Client: What surface does this nanobody cover on its target, a DUF695 domain-containing protein from Carnobacterium?

Target: MVLDNWKVYMAKIDGFSTLVRINMTAKEQGWANEFPLCVVLTLQVLAKEENGFPTEAELARLETIEQAILPVIDKHGKLAVSLLSQEGTQDLIMFTDKPTELSSAVDKKLISLDIPEAEFQLGSPDGDDQWAWYDFVYPKD

Starting nanobody: QLQLVESGGGLVQAGGSMRLSCAASRNIEYMIVGWHRQAPGKQRELVAKIYEEDTDYADSVKGRFTISRDNTKNTVYLQMNSLKVEDTAVYYCAAFVRRERVIYWGQGTQVTVSS

Predicted structure:
Amino acid sequence: MVLDNWKVYMAKIDGFSTLVRINMTAKEQGWANEFPLCVVLTLQVLAKEENGFPTEAELARLETIEQAILPVIDKHGKLAVSLLSQEGTQDLIMFTDKPTELSSAVDKKLISLDIPEAEFQLGSPDGDDQWAWYDFVYPKD
Amino acid sequence: QLQLVESGGGLVQAGGSMRLSCAASRNIEYMIVGWHRQAPGKQRELVAKIYEEDTDYADSVKGRFTISRDNTKNTVYLQMNSLKVEDTAVYYCAAFVRRERVIYWGQGTQVTVSS
């Protein structure tokens, strides 16, 4: 009975200011055992302010996309991290036990929303720890 | 492509010290670099990470392990002090490269702590 605890913080990643949203209790809720495999969805920021972050309208569009796909993600896994980079991308880092099913279901939803810029990557370097995607961006406290 | 090569592992008595090195094939200055370990029958876990001047540690190693780097040599170090038998594991160097959407891994180095 551990509840979600979403935190937001700024960090420089690859030299770019990045807005990180992370569910601080994801591993405490047992997700690393239940959903051991990583899927990364990348969305392109289509309109930017002078500082490189999305315009207000573009941020609303990205939030709308996220809200539309969350129920689909929740049927196949869990969203644990969002990285919004000054470079002009948003990464949604999801965990699952069935990465092909998750990515296919989310992609179908994105197609219905006419989102052609989305890219999926089934994240896994050589080695077994796909939760390293979460651990690397977990904030110091 | 990025290659990471660990060295410095081996056998050490409990209470002893050991330093691991991770040599990178190119500049890692703007990457998040970490040391992970995997004990027999356990999941791989992050032990320490470094990004620029910021370091972070797993609770089980705080105060005993120190991660550092030398950007002129493209090398990251893990200084391990007050070693315990529970620290026995294969230690992996890893680099998170967000712009490539990849984590690069070394092949690992065995650390064995004897009682």
């Amino acid at each position: 009975m551990v509840l979600d605890n979403w935190k937001v913080y700024m960090a420089k990643i690859d030299g770019f200011s990045t807005l990180v949203r992370i569910n601080m209790t994801a591993k405490e809720q047992g997700w690393a055992n239940e959903f051991p495999l990583c899927v990364v969805l990348t969305l392109q920021v289509l309109a930017k302010e002078e500082n490189g972050f999305p315009t207000e309208a573009e941020l609303a569009r990205l939030e709308t996309i996220e809200q539309a796909i969350l129920p689909v993600i929740d049927k196949h896994g869990k969203l644990a991290v969002s990285l919004l980079s000054q470079e002009g991308t948003q990464d949604l880092i999801m965990f699952t036990d069935k990465p092909t099913e998750l990515s296919s279901a989310v992609d179908k939803k994105l197609i219905s929303l006419d989102i052609p810029e989305a890219e999926f990557q089934l994240g896994s370097p050589d080695g077994d720890d796909q939760w390293a995607w979460y651990d690397f961006v977990y904030p110091k406290d | 492509q990025l290659q990471l090569v660990e060295s410095g592992g081996g056998l050490v008595q409990a209470g002893g010290s050991m330093r691991l090195s991770c040599a990178a094939s190119r500049n890692i200055e703007y990457m998040i670099v970490g040391w992970h370990r995997q004990a027999p029958g356990k999941q791989r876990e992050l032990v320490a990470k470094i990004y620029e001047e910021d370091t972070d540690y797993a609770d089980s190693v705080k105060g005993r392990f120190t991660i550092s780097r030398d950007n002129t040599k493209n090398t990251v170090y893990l200084q391990m002090n007050s070693l315990k038998v529970e620290d026995t594991a294969v230690y992996y160097c890893a680099a998170f490269v967000r712009r490539e959407r990849v984590i690069y891994w070394g092949q690992g180095t065995q650390v064995t702590v004897s009682s």

Consultant: It covers a helical patch containing target A132, W133 and F136, the stretch from K12 to D14, and a largely polar area around S85, E87, T89 and D91. All structures and binding outcomes here are computed, not measured. Each variant carries swaps in the nanobody and is compared with the parent, the best design so far.

Client: What happens with T55D+I103E?

Consultant: It comes out far behind in the prediction. In the parent, binder T55 hydrogen-bonds through its backbone to target K140, and binder I103 in CDR3 rests against target A132, W133 and F136. The variant has no reliable modelled placement. A charge on that hydrophobic patch is a plausible cause, but the two swaps cannot be separated.

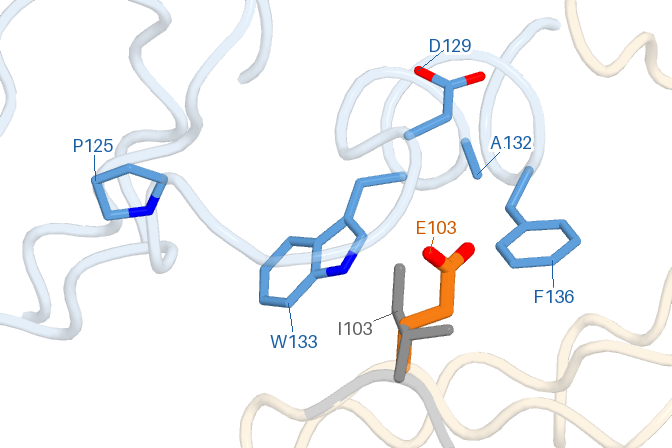
I103E near target A132, W133 and F136, with the old side chain gray, the new one orange and target residues blue. These views use one predicted model apiece and draw its polar contacts as dashes; the discussion ignores those that don't recur across predictions.

Client: And Y30H, in CDR1?

Consultant: The modelled interaction gets much stronger, and this becomes the parent. Histidine keeps the backbone-to-backbone hydrogen bond with target D14 and adds packing against D14 and G15, so the smaller ring may fit this loop better. Packing on target K12 also passes from binder Y51 to E52.

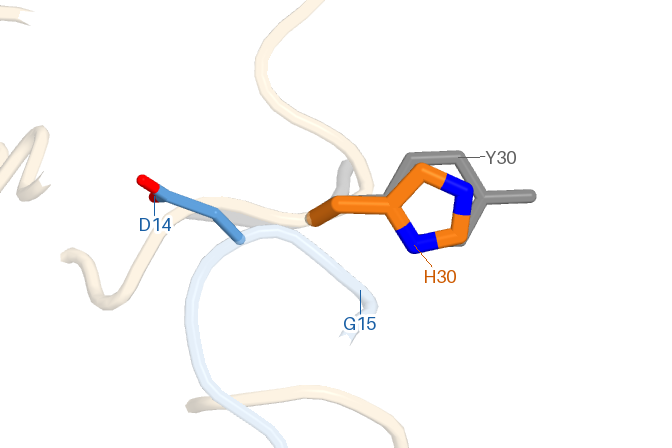
Y30H beside target D14 and G15.

Client: What does F96K do in CDR3?

Consultant: It is predicted to weaken binding greatly. The phenylalanine lies against target I13, W133 and F136, whereas the lysine variant cannot be placed with confidence. These nonpolar neighbours probably offer nothing to offset burying a charge.

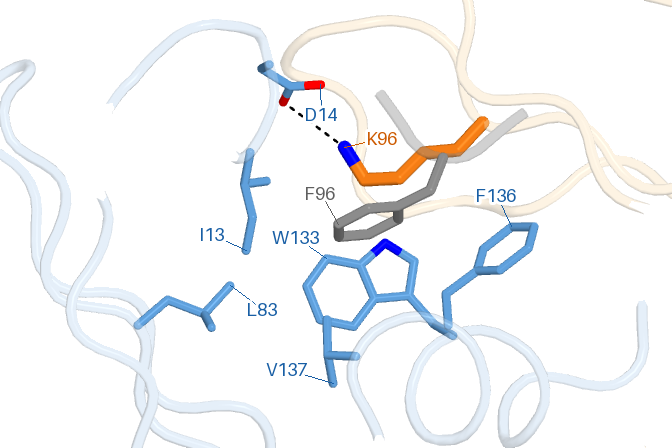
F96K among target I13, W133 and F136.

Client: How about I32F, in CDR1?

Consultant: It scores far below the parent. Isoleucine touches target F136, and phenylalanine reaches I13 as well. Other contacts shift: binder H30 stops packing on target D14, binder Y51 replaces E52 at target K12, and binder R44 gains a salt bridge to target D128. The ring may displace its neighbours, but the contacts alone don't explain the drop.

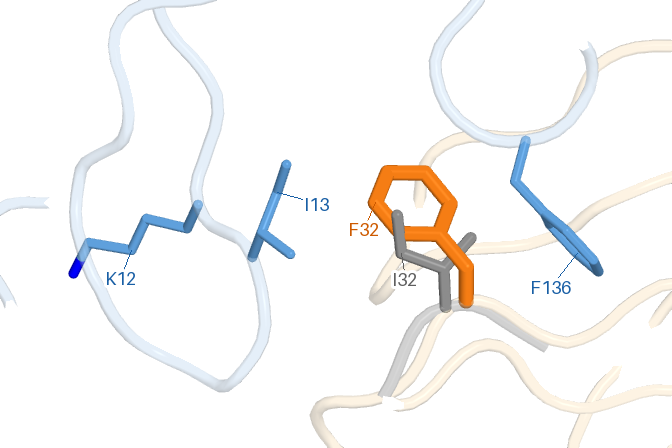
I32F with target K12, I13 and F136.

Client: And I32V at the same position?

Consultant: The predicted effect is strongly negative. Valine still meets target F136, and binder Q43 gains a hydrogen bond to target N33, so no lost contact accounts for it. With both a larger and a smaller residue behind, the site seems sensitive to shape.

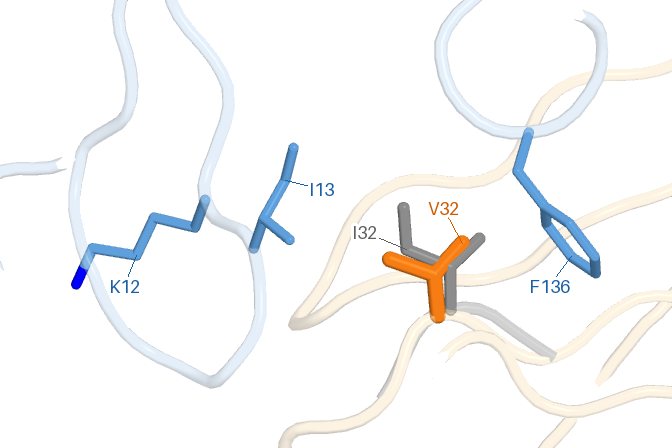
I32V with target K12, I13 and F136.

Client: What about R101I, in CDR3?

Consultant: The modelled interaction gets much weaker. Arginine hydrogen-bonds to target T42 and the backbone of V40, and lies along V40 and Q121. Isoleucine packs against target V40 and W133, but its side chain cannot form hydrogen bonds. This position probably needs a long reach and a polar tip.

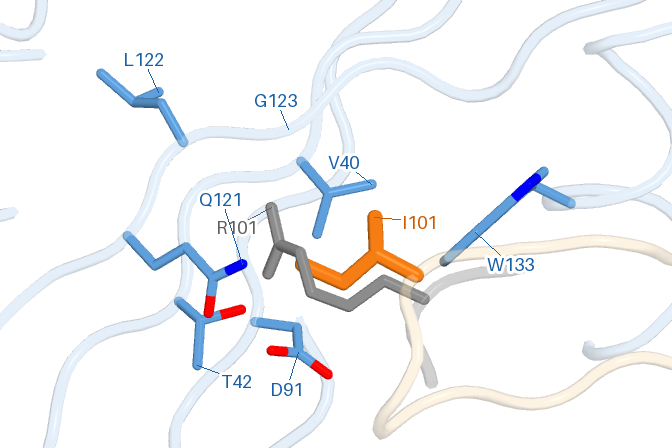
R101I near target V40, T42, Q121 and W133.

Client: How does F96M+R99H fare?

Consultant: It scores about level with the parent, which stays. Methionine keeps the contacts with target W133 and F136 but loses I13. At binder position 99, histidine trades a salt bridge with target E87 for an extra hydrogen bond to D14. Both swaps could be neutral, or their effects could cancel.

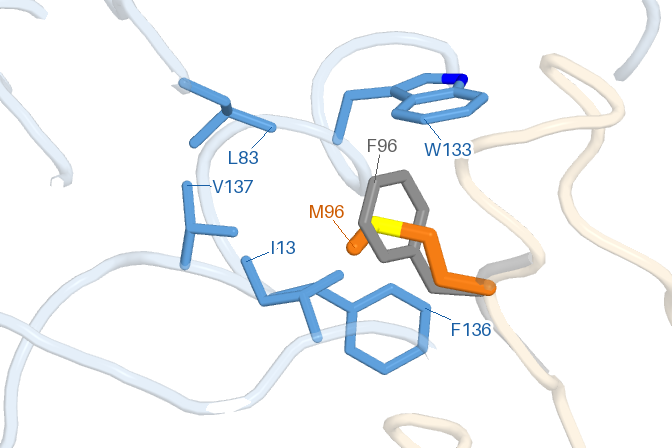
F96M beside target I13, W133 and F136.

Client: What does I103V do?

Consultant: It comes out behind in the prediction. Valine touches the same target residues as isoleucine: A132, W133 and F136. With one carbon fewer, it may simply fill the space less well.

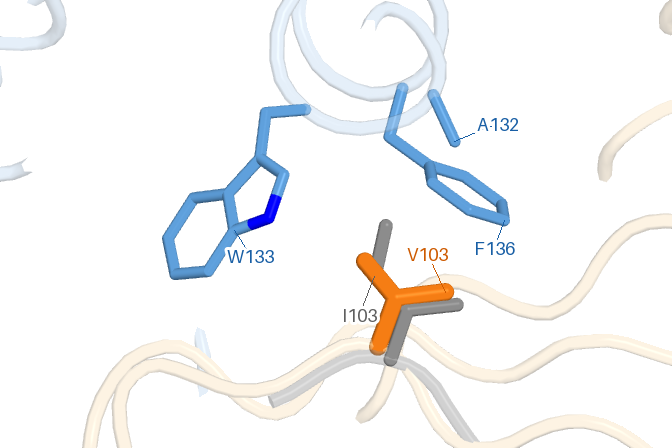
I103V against target A132, W133 and F136.

Client: And Y51L, in CDR2?

Consultant: This swap is predicted to strengthen binding and joins Y30H in the parent. The tyrosine has no consistent target contact, while leucine packs against target K12, plausibly along the hydrocarbon part of the lysine. Contact with target I13 also moves from binder F96 to I32.

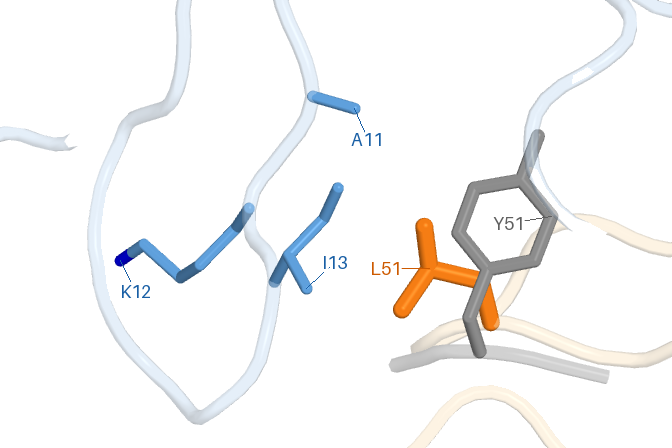
Y51L beside target A11, K12 and I13.

Client: What happens with F96V?

Consultant: It scores far below the parent. Valine still touches target W133 and F136, but binder I103 loses its contact with the latter, and binder R98 and R101 each lose a hydrogen bond to the target backbone. A short, branched side chain may be too small to support CDR3 here.

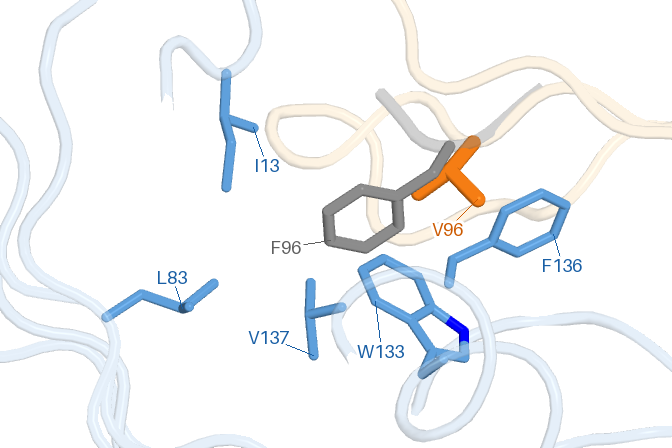
F96V near target W133, F136 and V137.

Client: How about R98F, in CDR3?

Consultant: The predicted effect is negative. Arginine packs against target I13 and L83, hydrogen-bonds to S85 and T89, and forms salt bridges with E87 and D91. Phenylalanine keeps the packing and a backbone hydrogen bond to target D14, and touches D91, but loses the polar side-chain bonds. Binder R101 shifts to target T89 and D91, apparently without making up the difference.

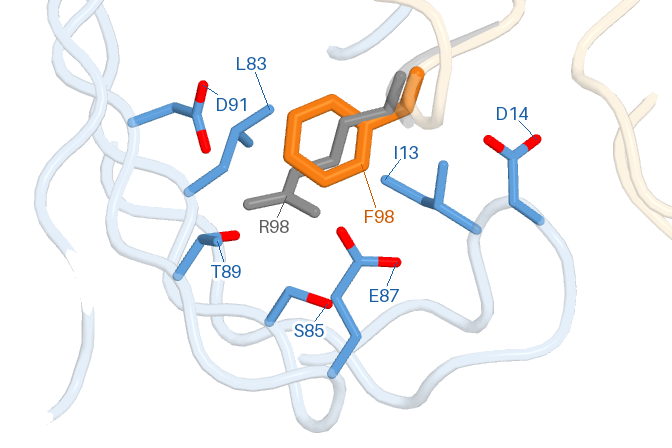
R98F among target I13, L83, E87 and D91.

Client: And R98N?

Consultant: The modelled interaction weakens. Of arginine's contacts, only the backbone hydrogen bond to target D14 remains, though binder R101 again picks up target T89 and D91. Asparagine is polar but probably too short to reach arginine's partners.

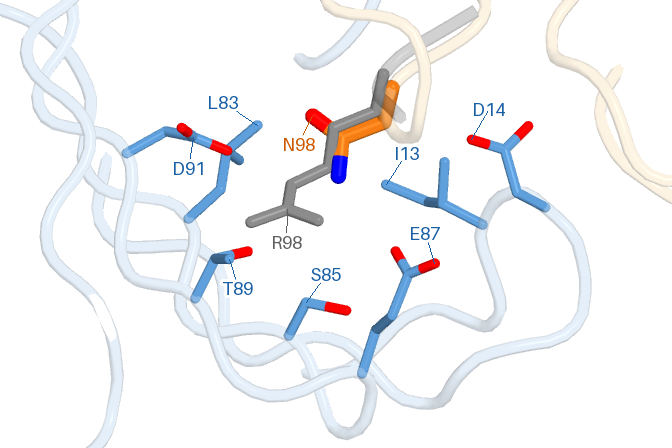
R98N near target D14, S85, T89 and D91.

Client: What does V33F do in CDR1?

Consultant: It scores below the parent. Either residue only grazes target F136, so the contacts leave this unexplained. The added bulk might disturb the nanobody's own packing.

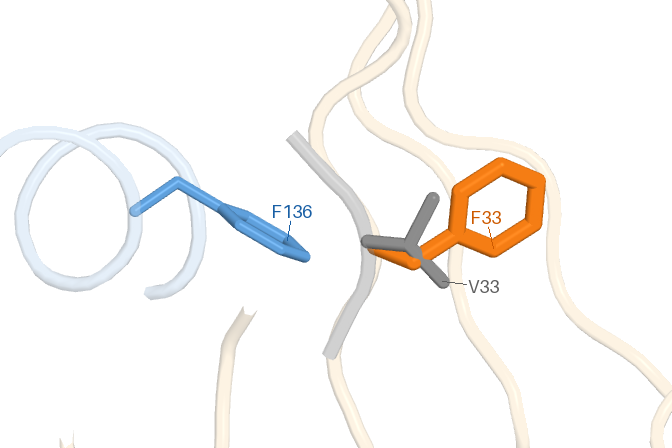
V33F with target F136.

Client: What about R98Y+R99H?

Consultant: The pair comes out ahead in the prediction and is carried forward. Tyrosine gives up arginine's salt bridges but packs against target I13, L83, S85 and D91, and hydrogen-bonds to D91, which a phenylalanine ring cannot do. Histidine loses the salt bridge to target E87 and adds packing and a hydrogen bond at D14. Binder R101 leaves target V40, T42 and Q121 for E87 and T89, while binder R44 pairs with target D128. Neither swap appears alone, so the credit belongs to the pair.

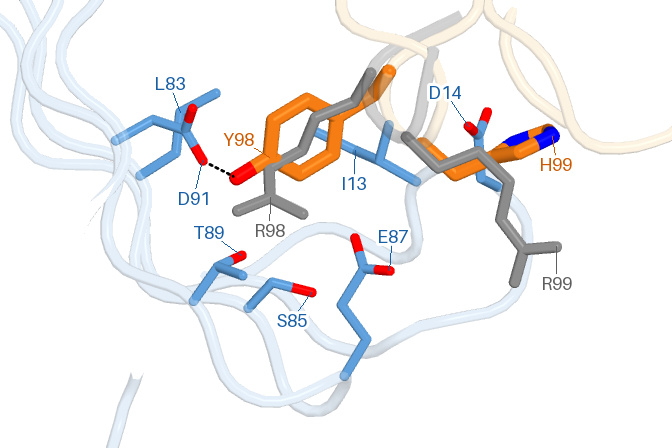
R98Y+R99H among target I13, D14, L83, E87 and D91.

Client: And F96K on this parent?

Consultant: It is again predicted to weaken binding sharply. Phenylalanine sits against target W133 and F136, and with lysine no trustworthy complex emerges. The patch seems just as unsuited to a charge in this background.

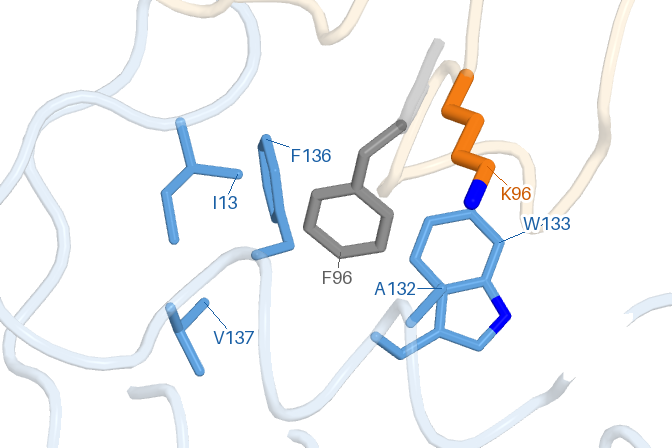
F96K near target A132, W133 and F136.

Client: Which design ranks highest overall?

Consultant: The one carrying Y30H+Y51L+R98Y+R99H. It scores far above the start, and its interface is predicted with confidence.

Final nanobody: QLQLVESGGGLVQAGGSMRLSCAASRNIEHMIVGWHRQAPGKQRELVAKILEEDTDYADSVKGRFTISRDNTKNTVYLQMNSLKVEDTAVYYCAAFVYHERVIYWGQGTQVTVSS

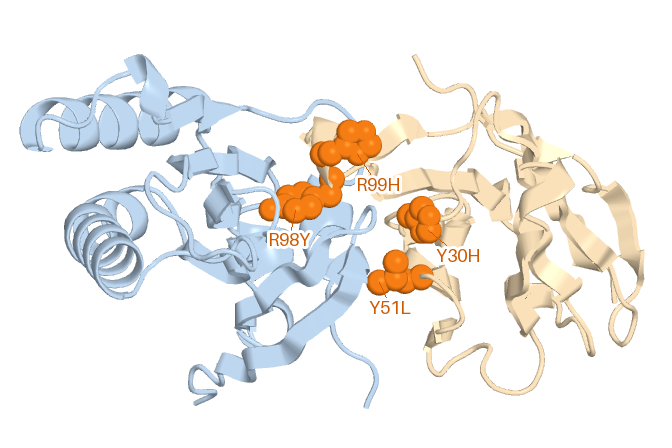
The final complex, with the target pale blue, the binder pale orange and side chains that differ from the start as orange spheres.

Client: So what does this target want from a binder?

Consultant: The predictions favor a closely fitted hydrophobic cover over target W133 and F136, with isoleucine at binder positions 32 and 103 and phenylalanine at 96. Methionine may also serve at 96, though it appears only alongside R99H. Around target K12 to G15, they favor binder H30 and L51. Toward target D14, E87 and D91, they favor binder Y98 and H99 together, combining ring packing with hydrogen bonds, while binder R101 supplies the positive charge. Binder H36, K49 and W105 also contact the helical patch, but no variant tests them.

The predictions argue against lysine at binder position 96 and, less certainly, glutamate at 103. They also disfavor valine at 32, 96 or 103, phenylalanine at 32 or 33, and isoleucine at 101. At 98, they rank side chains that both pack and hydrogen-bond above a plain ring or a short amide.